The starting design was a 64-residue minibinder with two helices, set against a DUF6415 family natural product biosynthesis protein from Streptomyces celluloflavus. All structures and outcomes here were computed, and none has been tested in the lab.

Target: MSSLAFLPRPDPAKQPVDVATVQRTIDQGRGLRDLPLTMDSLADLERLLRGHITLLLPHAHAATERLPHDSAARHVHISRTEAIERQAEQGLGEGTLSAHVQVAQLARDCQWLLERHQGTEALVRSG

Starting binder: SRERRREEIERRIRRLRLMLELVRELKAPLERGGGNPEALHNLEAFEADLREVLREWEEEEEEA

Structure prediction before any mutation:
Amino acid sequence: MSSLAFLPRPDPAKQPVDVATVQRTIDQGRGLRDLPLTMDSLADLERLLRGHITLLLPHAHAATERLPHDSAARHVHISRTEAIERQAEQGLGEGTLSAHVQVAQLARDCQWLLERHQGTEALVRSG
Amino acid sequence: SRERRREEIERRIRRLRLMLELVRELKAPLERGGGNPEALHNLEAFEADLREVLREWEEEEEEA
């Protein structure tokens, strides 16, 4: 923990998001036409999706901070982002089916985060 | 070739049907009284995605 505190830290909620690339990874993780995927492909998708989720979570946290403090919407967003963090910490599990379910769930989680980011971007830009 | 394409489509359909059966088997104990609603929800979402893909491949089989 302390060694990470010495690194220069750009504002993670201002990191740019390549929406097209994130959406393609989501589509691959949910595009089940190529099932069964190899374990190598599933591991690659897991890594990419985790990276995208890590990129998007600060944006989602910043959006949550803009919601009214006692609102139901704020509570839903906090609960969902905590569930997303829990899911992303799990591995592929044992066996091919468990790995496919995990990758698909990471893709659904990533989609939720991306849609929140795109909604926030639209509101900020339109004023 | 057309024959190789048809054999590939048939193989993918068989694999998807098997995977769908396995997902249903994993869901059954959770539906009966599991205490893990997140796991059940994830399996239900995955099952819905599998059914959609299976339907798409079945349409391609009819066209092949």
């Amino acid at each position: 923990m302390s060694s990470l505190a010495f690194l220069p830290r750009p504002d993670p909620a201002k990191q740019p998001v390549d929406v097209a690339t994130v959406q393609r990874t989501i589509d691959q993780g949910r595009g089940l036409r190529d099932l069964p995927l190899t374990m190598d492909s599933l591991a690659d998708l897991e890594r990419l999706l985790r990276g995208h989720i890590t990129l998007l979570l600060p944006h989602a946290h910043a959006a949550t901070e803009r919601l009214p403090h006692d609102s139901a919407a704020r509570h839903v967003h906090i609960s969902r982002t905590e569930a997303i963090e829990r899911q992303a910490e799990q591995g592929l599990g044992e066996g091919t089916l468990s790995a496919h379910v995990q990758v698909a769930q990471l893709a659904r989680d990533c989609q939720w985060l991306l849609e929140r980011h795109q909604g926030t971007e639209a509101l900020v830009r339109s004023g | 070739s057309r024959e190789r394409r048809r054999e590939e489509i048939e193989r993918r359909i068989r694999r998807l049907r098997l995977m769908l059966e396995l997902v249903r088997e994993l869901k059954a104990p959770l539906e009966r009284g599991g205490g893990n609603p997140e796991a059940l929800h994830n399996l239900e979402a995955f099952e819905a995605d599998l059914r959609e893909v299976l339907r798409e491949w079945e349409e391609e089989e009819e066209e092949a």

The binder's first helix lay along a target loop, with R12 hydrogen bonding to the backbone of R33, R15 against P36 and M19 against L35. Its second helix placed F46 among the target's L32, H100, V101 and A104, and formed salt bridges to several target arginines. Each variant was made from the best design so far, called the parent.

## Variant 1: M19G and A45I

M19G with A45I was predicted to bind far worse. In the parent, M19 touched the target's L35 and A45 its R108, but the variant could not be placed reliably. Glycine removes a side chain and destabilizes helices, while isoleucine adds branched bulk, so either could have been responsible.

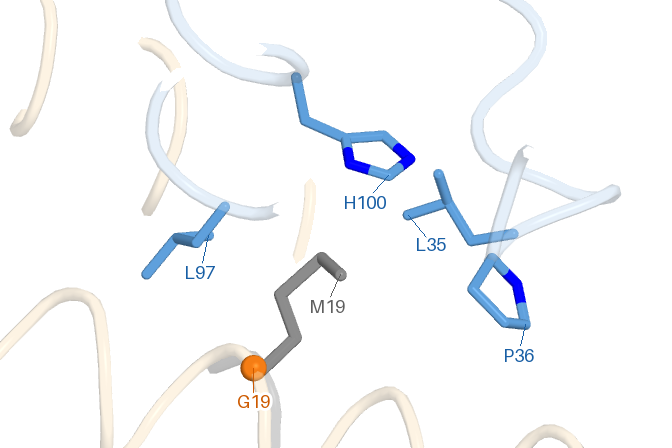
M19G near target L35, P36, L97 and H100, with the old side chain gray, the new one orange and target residues blue. Only one of the repeated predictions is pictured each time, with dashes for its possible hydrogen bonds; the text counts only contacts that most of the models share.

## Variant 2: R15Q and L50A

R15Q and L50A came out ahead in the prediction and were carried forward. Q15 still rested on the target's P36, while A50 only grazed L32, which the leucine had pressed against. The binder's R12 gained contact with target D34 and a hydrogen bond to the L35 backbone. The smaller side chains may have let the loop settle differently.

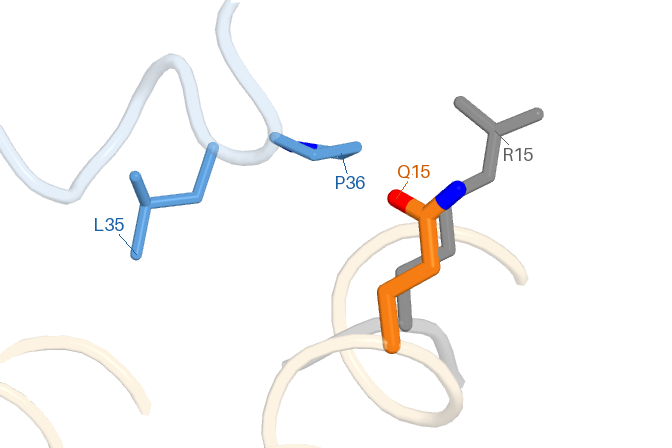
R15Q beside target L35 and P36.

## Variant 3: F46H, D49E and W57E

The combination of F46H, D49E and W57E ranked far lower, and no dependable complex emerged. It altered F46 in its largely hydrophobic site, D49 between the target's R30 and R108, and W57 against target R33. Losing two large hydrophobic rings is a plausible cause.

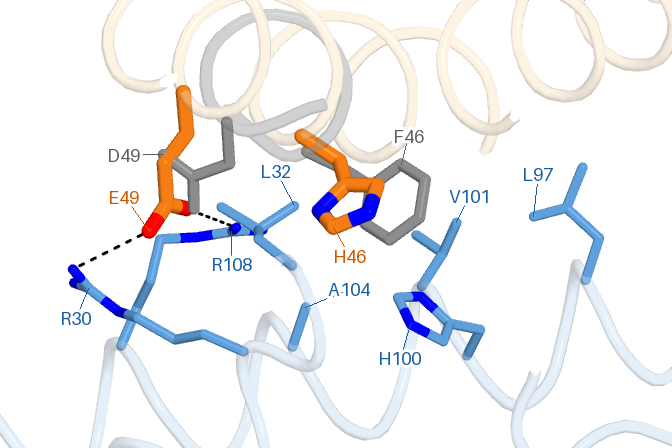
F46H and D49E among target R30, L32, H100, V101 and R108.

## Variant 4: V23S, L26E and A39Y

V23S, L26E and A39Y together were predicted to be beneficial, giving a new parent. S23 mostly withdrew from the target's L97, while E26 kept the contact leucine had made there. Y39 reached target S98 and V101, where alanine had made no lasting contact. That added surface may explain the gain, although the binder's M19 also picked up target H100, and its L43 picked up L97.

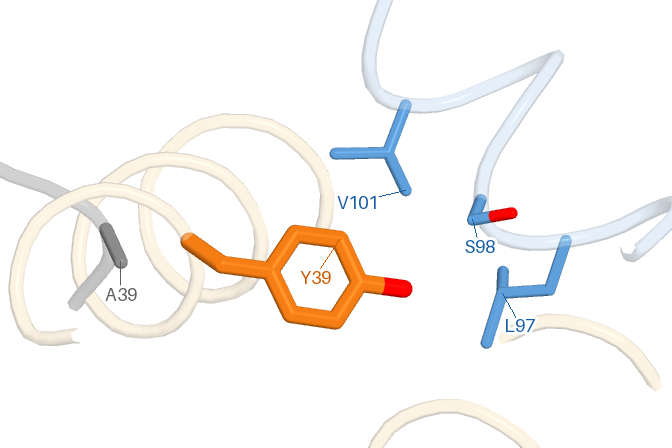
A39Y beside target L97, S98 and V101.

## Variant 5: Q15Y and S23M

Q15Y with S23M came out behind in the prediction. Y15 touched the target's L35 as well as P36, and M23 restored contact with L97, while the binder's R12 lost target D34. The extra hydrophobic contact brought no net benefit, and the contacts do not clearly say why.

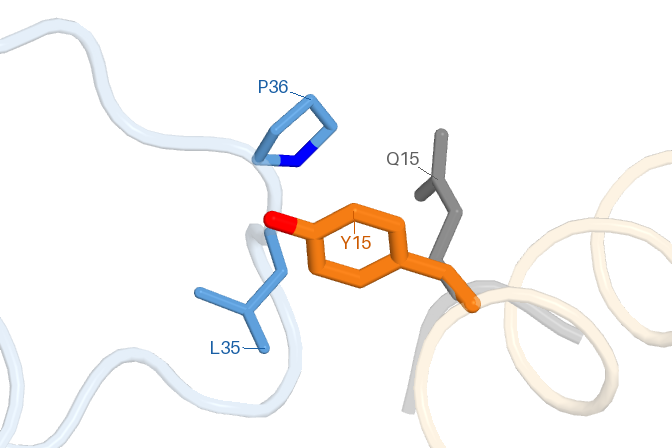
Q15Y beside target L35 and P36.

## Variant 6: L16K and E26L

L16K and E26L were predicted to bind far worse, leaving the binding mode uncertain. L16 had sat at the fringe of the target's L32 and L35, and E26 against L97. Since earlier designs accommodated L26, suspicion falls on placing a charged lysine beside two target leucines.

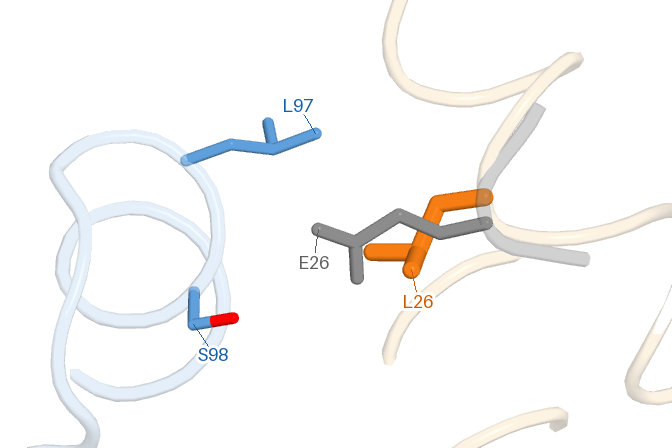
E26L near target L97 and S98.

## Variant 7: D49W

D49W alone ranked lower than the parent. The tryptophan exchanged salt bridges with the target's R30 and R108 for contacts with R30, L32 and A104. Elsewhere, the binder's R12 lost target D34 and M19 lost L35, suggesting that the bulky ring disturbed the fit along the loop.

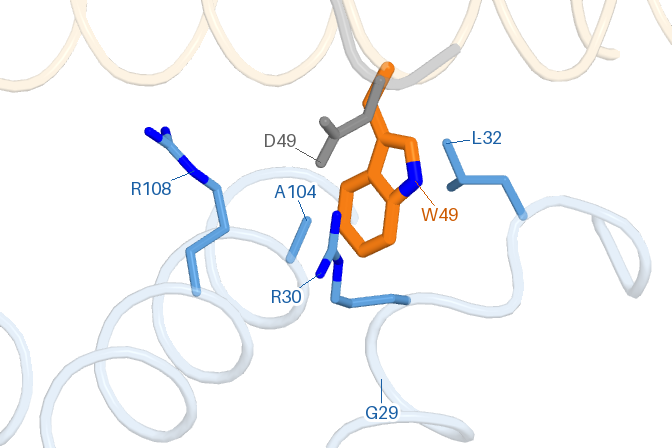
D49W among target R30, L32, A104 and R108.

## Variant 8: L16F and L43N

L16F with L43N was predicted to be strongly deleterious, and the variant found no convincing position on the target. Phenylalanine may have crowded the space near the target's L32 and L35. Alternatively, polar asparagine may have been a poor replacement for L43, which had rested against target L97 and V101.

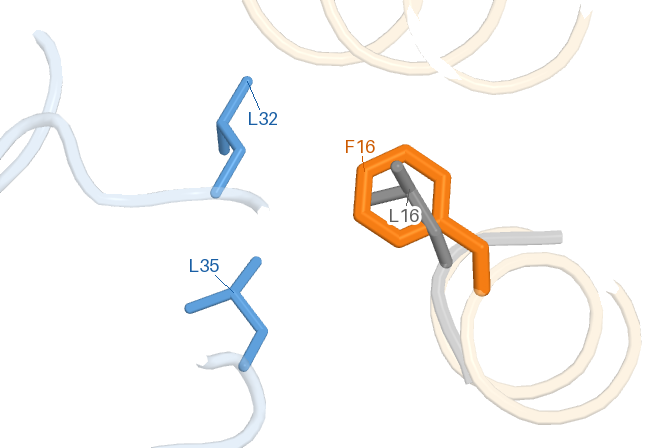
L16F near target L32 and L35.

## Variant 9: R12W and F46S

R12W and F46S came out far behind in the prediction, with no trustworthy complex. Tryptophan could hardly reproduce R12's hydrogen bonds to the target backbone from R33 to L35. Serine was probably too small and polar to cover target L32, H100 and V101 as F46 had.

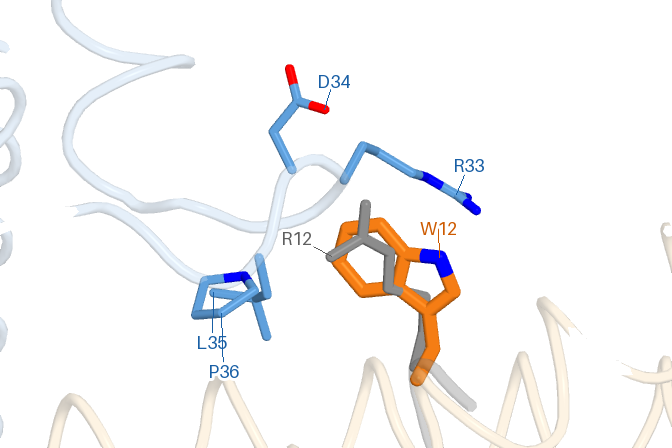
R12W beside the target loop from R33 to P36.

## Variant 10: D49I

D49I was predicted to be neutral, and the parent stayed. Isoleucine gave up both salt bridges and only brushed the target's R30, L32 and L35. Loop contacts shifted, with the binder's L16 gaining target L35 and P36 while M19 lost L35. The salt bridges thus appeared dispensable, which points to bulk as the trouble with D49W.

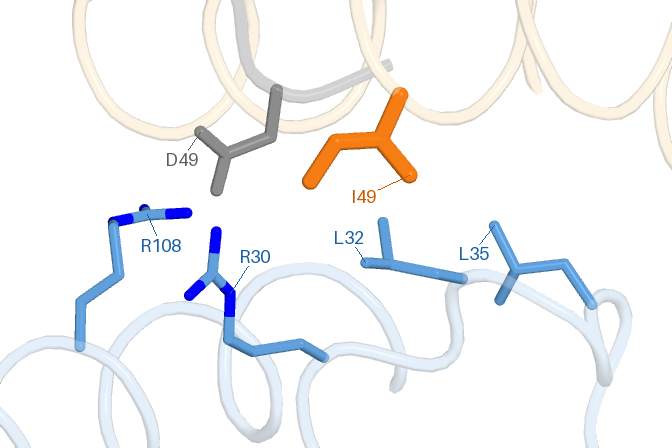
D49I among target R30, L32, L35 and R108.

## Variant 11: Y39D and F46Y

Y39D with F46Y was predicted to bind worse. D39 lost the tyrosine's hold on the target's S98 and V101. Y46 kept target H100 and V101 but traded L32 for L97. Both the missing ring and the added hydroxyl could have hurt on this mostly nonpolar surface.

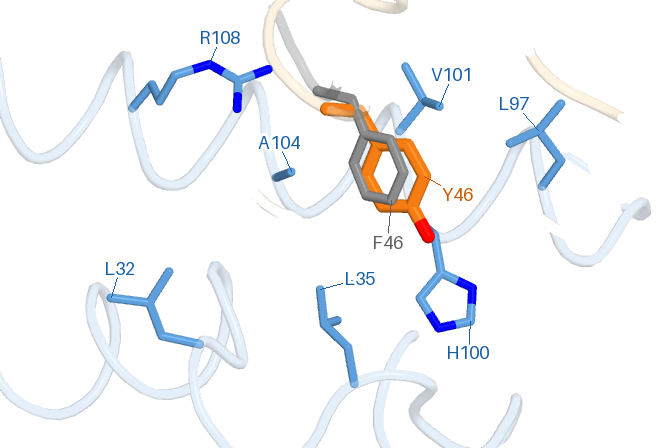
F46Y among target L32, L97, H100 and V101.

## Variant 12: R12Q

R12Q ranked higher and became the parent. Glutamine kept the contact with the target's D34 and the hydrogen bond to the L35 backbone, but gave up arginine's other backbone bonds. The binder's Q15 and L16 now both met target L35, and F46 reached A104. A shorter, uncharged side chain may have let the binder sit more snugly beside a loop carrying its own arginine, R33.

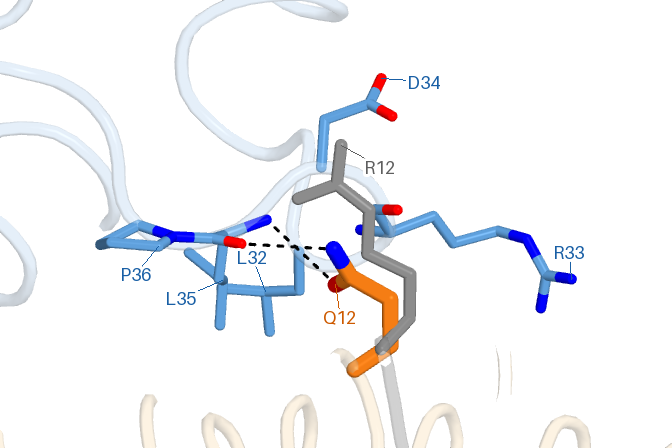
R12Q beside target R33, D34, L35 and P36.

## Variant 13: F46E and E60V

F46E and E60V were predicted to be severely deleterious, and the modelled placement was unreliable. F46 had touched the target's L32, L97, H100, V101 and A104, a poor environment for a carboxylate. That seems the likelier cause, though valine also could not keep E60's salt bridge to target R33.

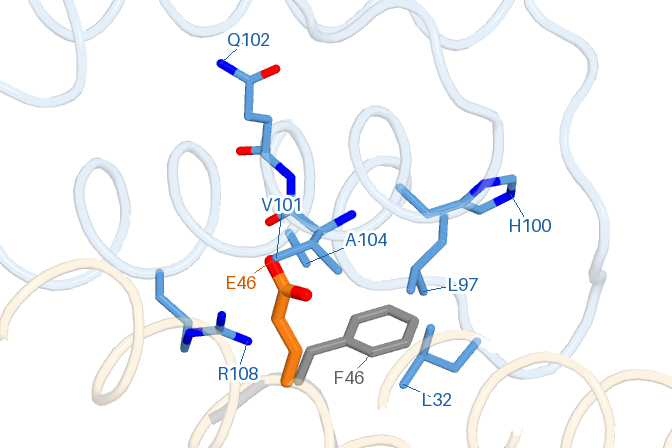
F46E among target L32, L97, H100, V101 and A104, with the variant overlaid on the parent's pose.

## Variant 14: M19F and E58Q

M19F with E58Q was predicted to bind better, and both were kept. F19 retained methionine's contacts with the target's L35 and H100 and added T96 and L97, while the binder's L43 eased away from V101. Position 58 made no persistent target contact either way, so the ring spanning loop and helix probably supplied the gain.

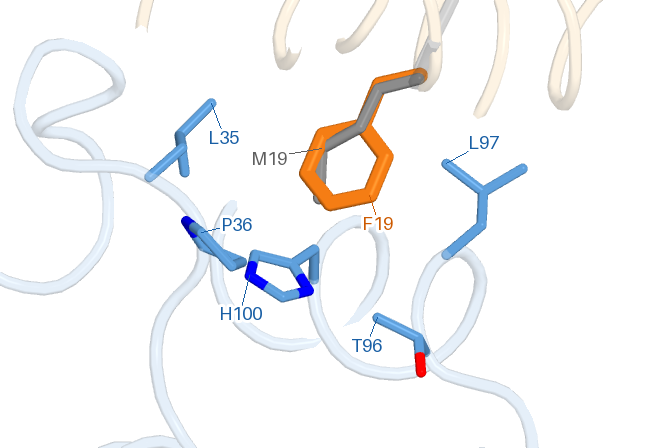
M19F among target L35, T96, L97 and H100.

## Variant 15: Q12K and L43V

Q12K and L43V ranked far lower. K12 lost the hydrogen bond to the target's L35 backbone and only skimmed R33 and D34. The binder's Q15 and L16 let go of L35, and F19 traded target T96 for P36. V43 met target V101 more firmly than leucine had, so the loosened loop looks the more likely explanation.

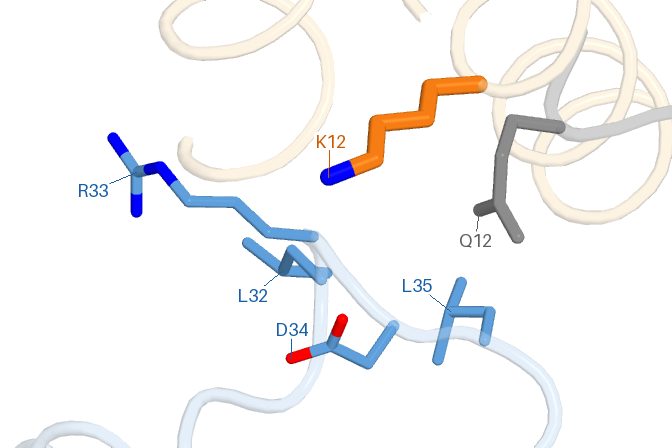
Q12K beside target R33, D34 and L35.

## Variant 16: L43Q and F46Y

L43Q with F46Y came out far behind in the prediction. Q43 lay against the target's V101, which leucine had only grazed, and Y46 kept all of phenylalanine's partners except L97. These modest changes hardly explain so large a drop, though burying two polar groups may have been costly.

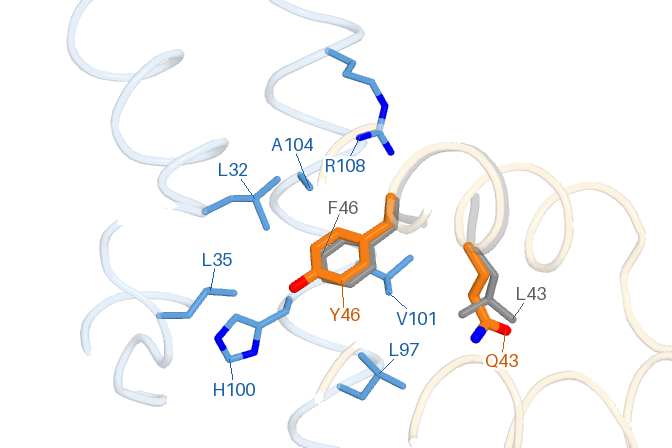
F46Y and L43Q near target L32, L97, H100, V101 and A104.

## What the target wants

Variant 14 was the best overall and was predicted to bind far better than the start, in a confidently modelled complex. It carried R12Q, R15Q, M19F, V23S, L26E, A39Y, L50A and E58Q.

Final binder: SRERRREEIERQIRQLRLFLELSREEKAPLERGGGNPEYLHNLEAFEADAREVLREWQEEEEEA

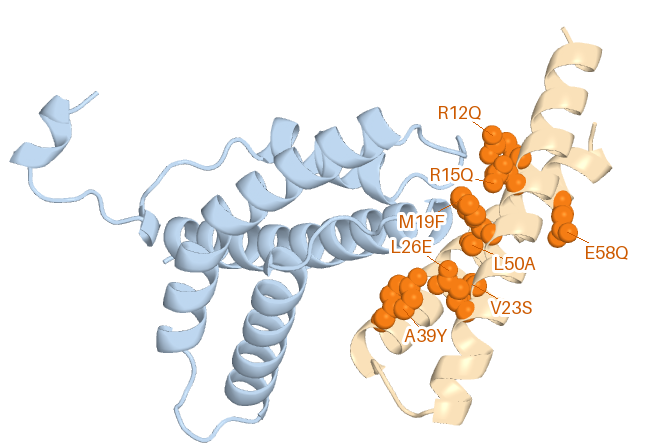
The final complex, with the target pale blue, the binder pale orange and side chains that differ from the start as orange spheres.

The predictions favor aromatic side chains over the target's hydrophobic patch: binder F46 among L32, L97, H100, V101 and A104, F19 between L35 and L97, and Y39 on S98 and V101. Along the target loop, they favor glutamine at binder position 12, bonded to the L35 backbone, with Q15 and L16 alongside. Acidic binder residues at 38, 49, 56 and 60 faced target arginines, though position 49 accepted isoleucine.

The predictions argue against tryptophan at 49 and against replacing F46, L16 or L43, since every variant that did so ranked lower. Those three were only changed alongside other substitutions, as were positions 15, 19 and 39, so the clearest evidence concerns positions 12 and 49.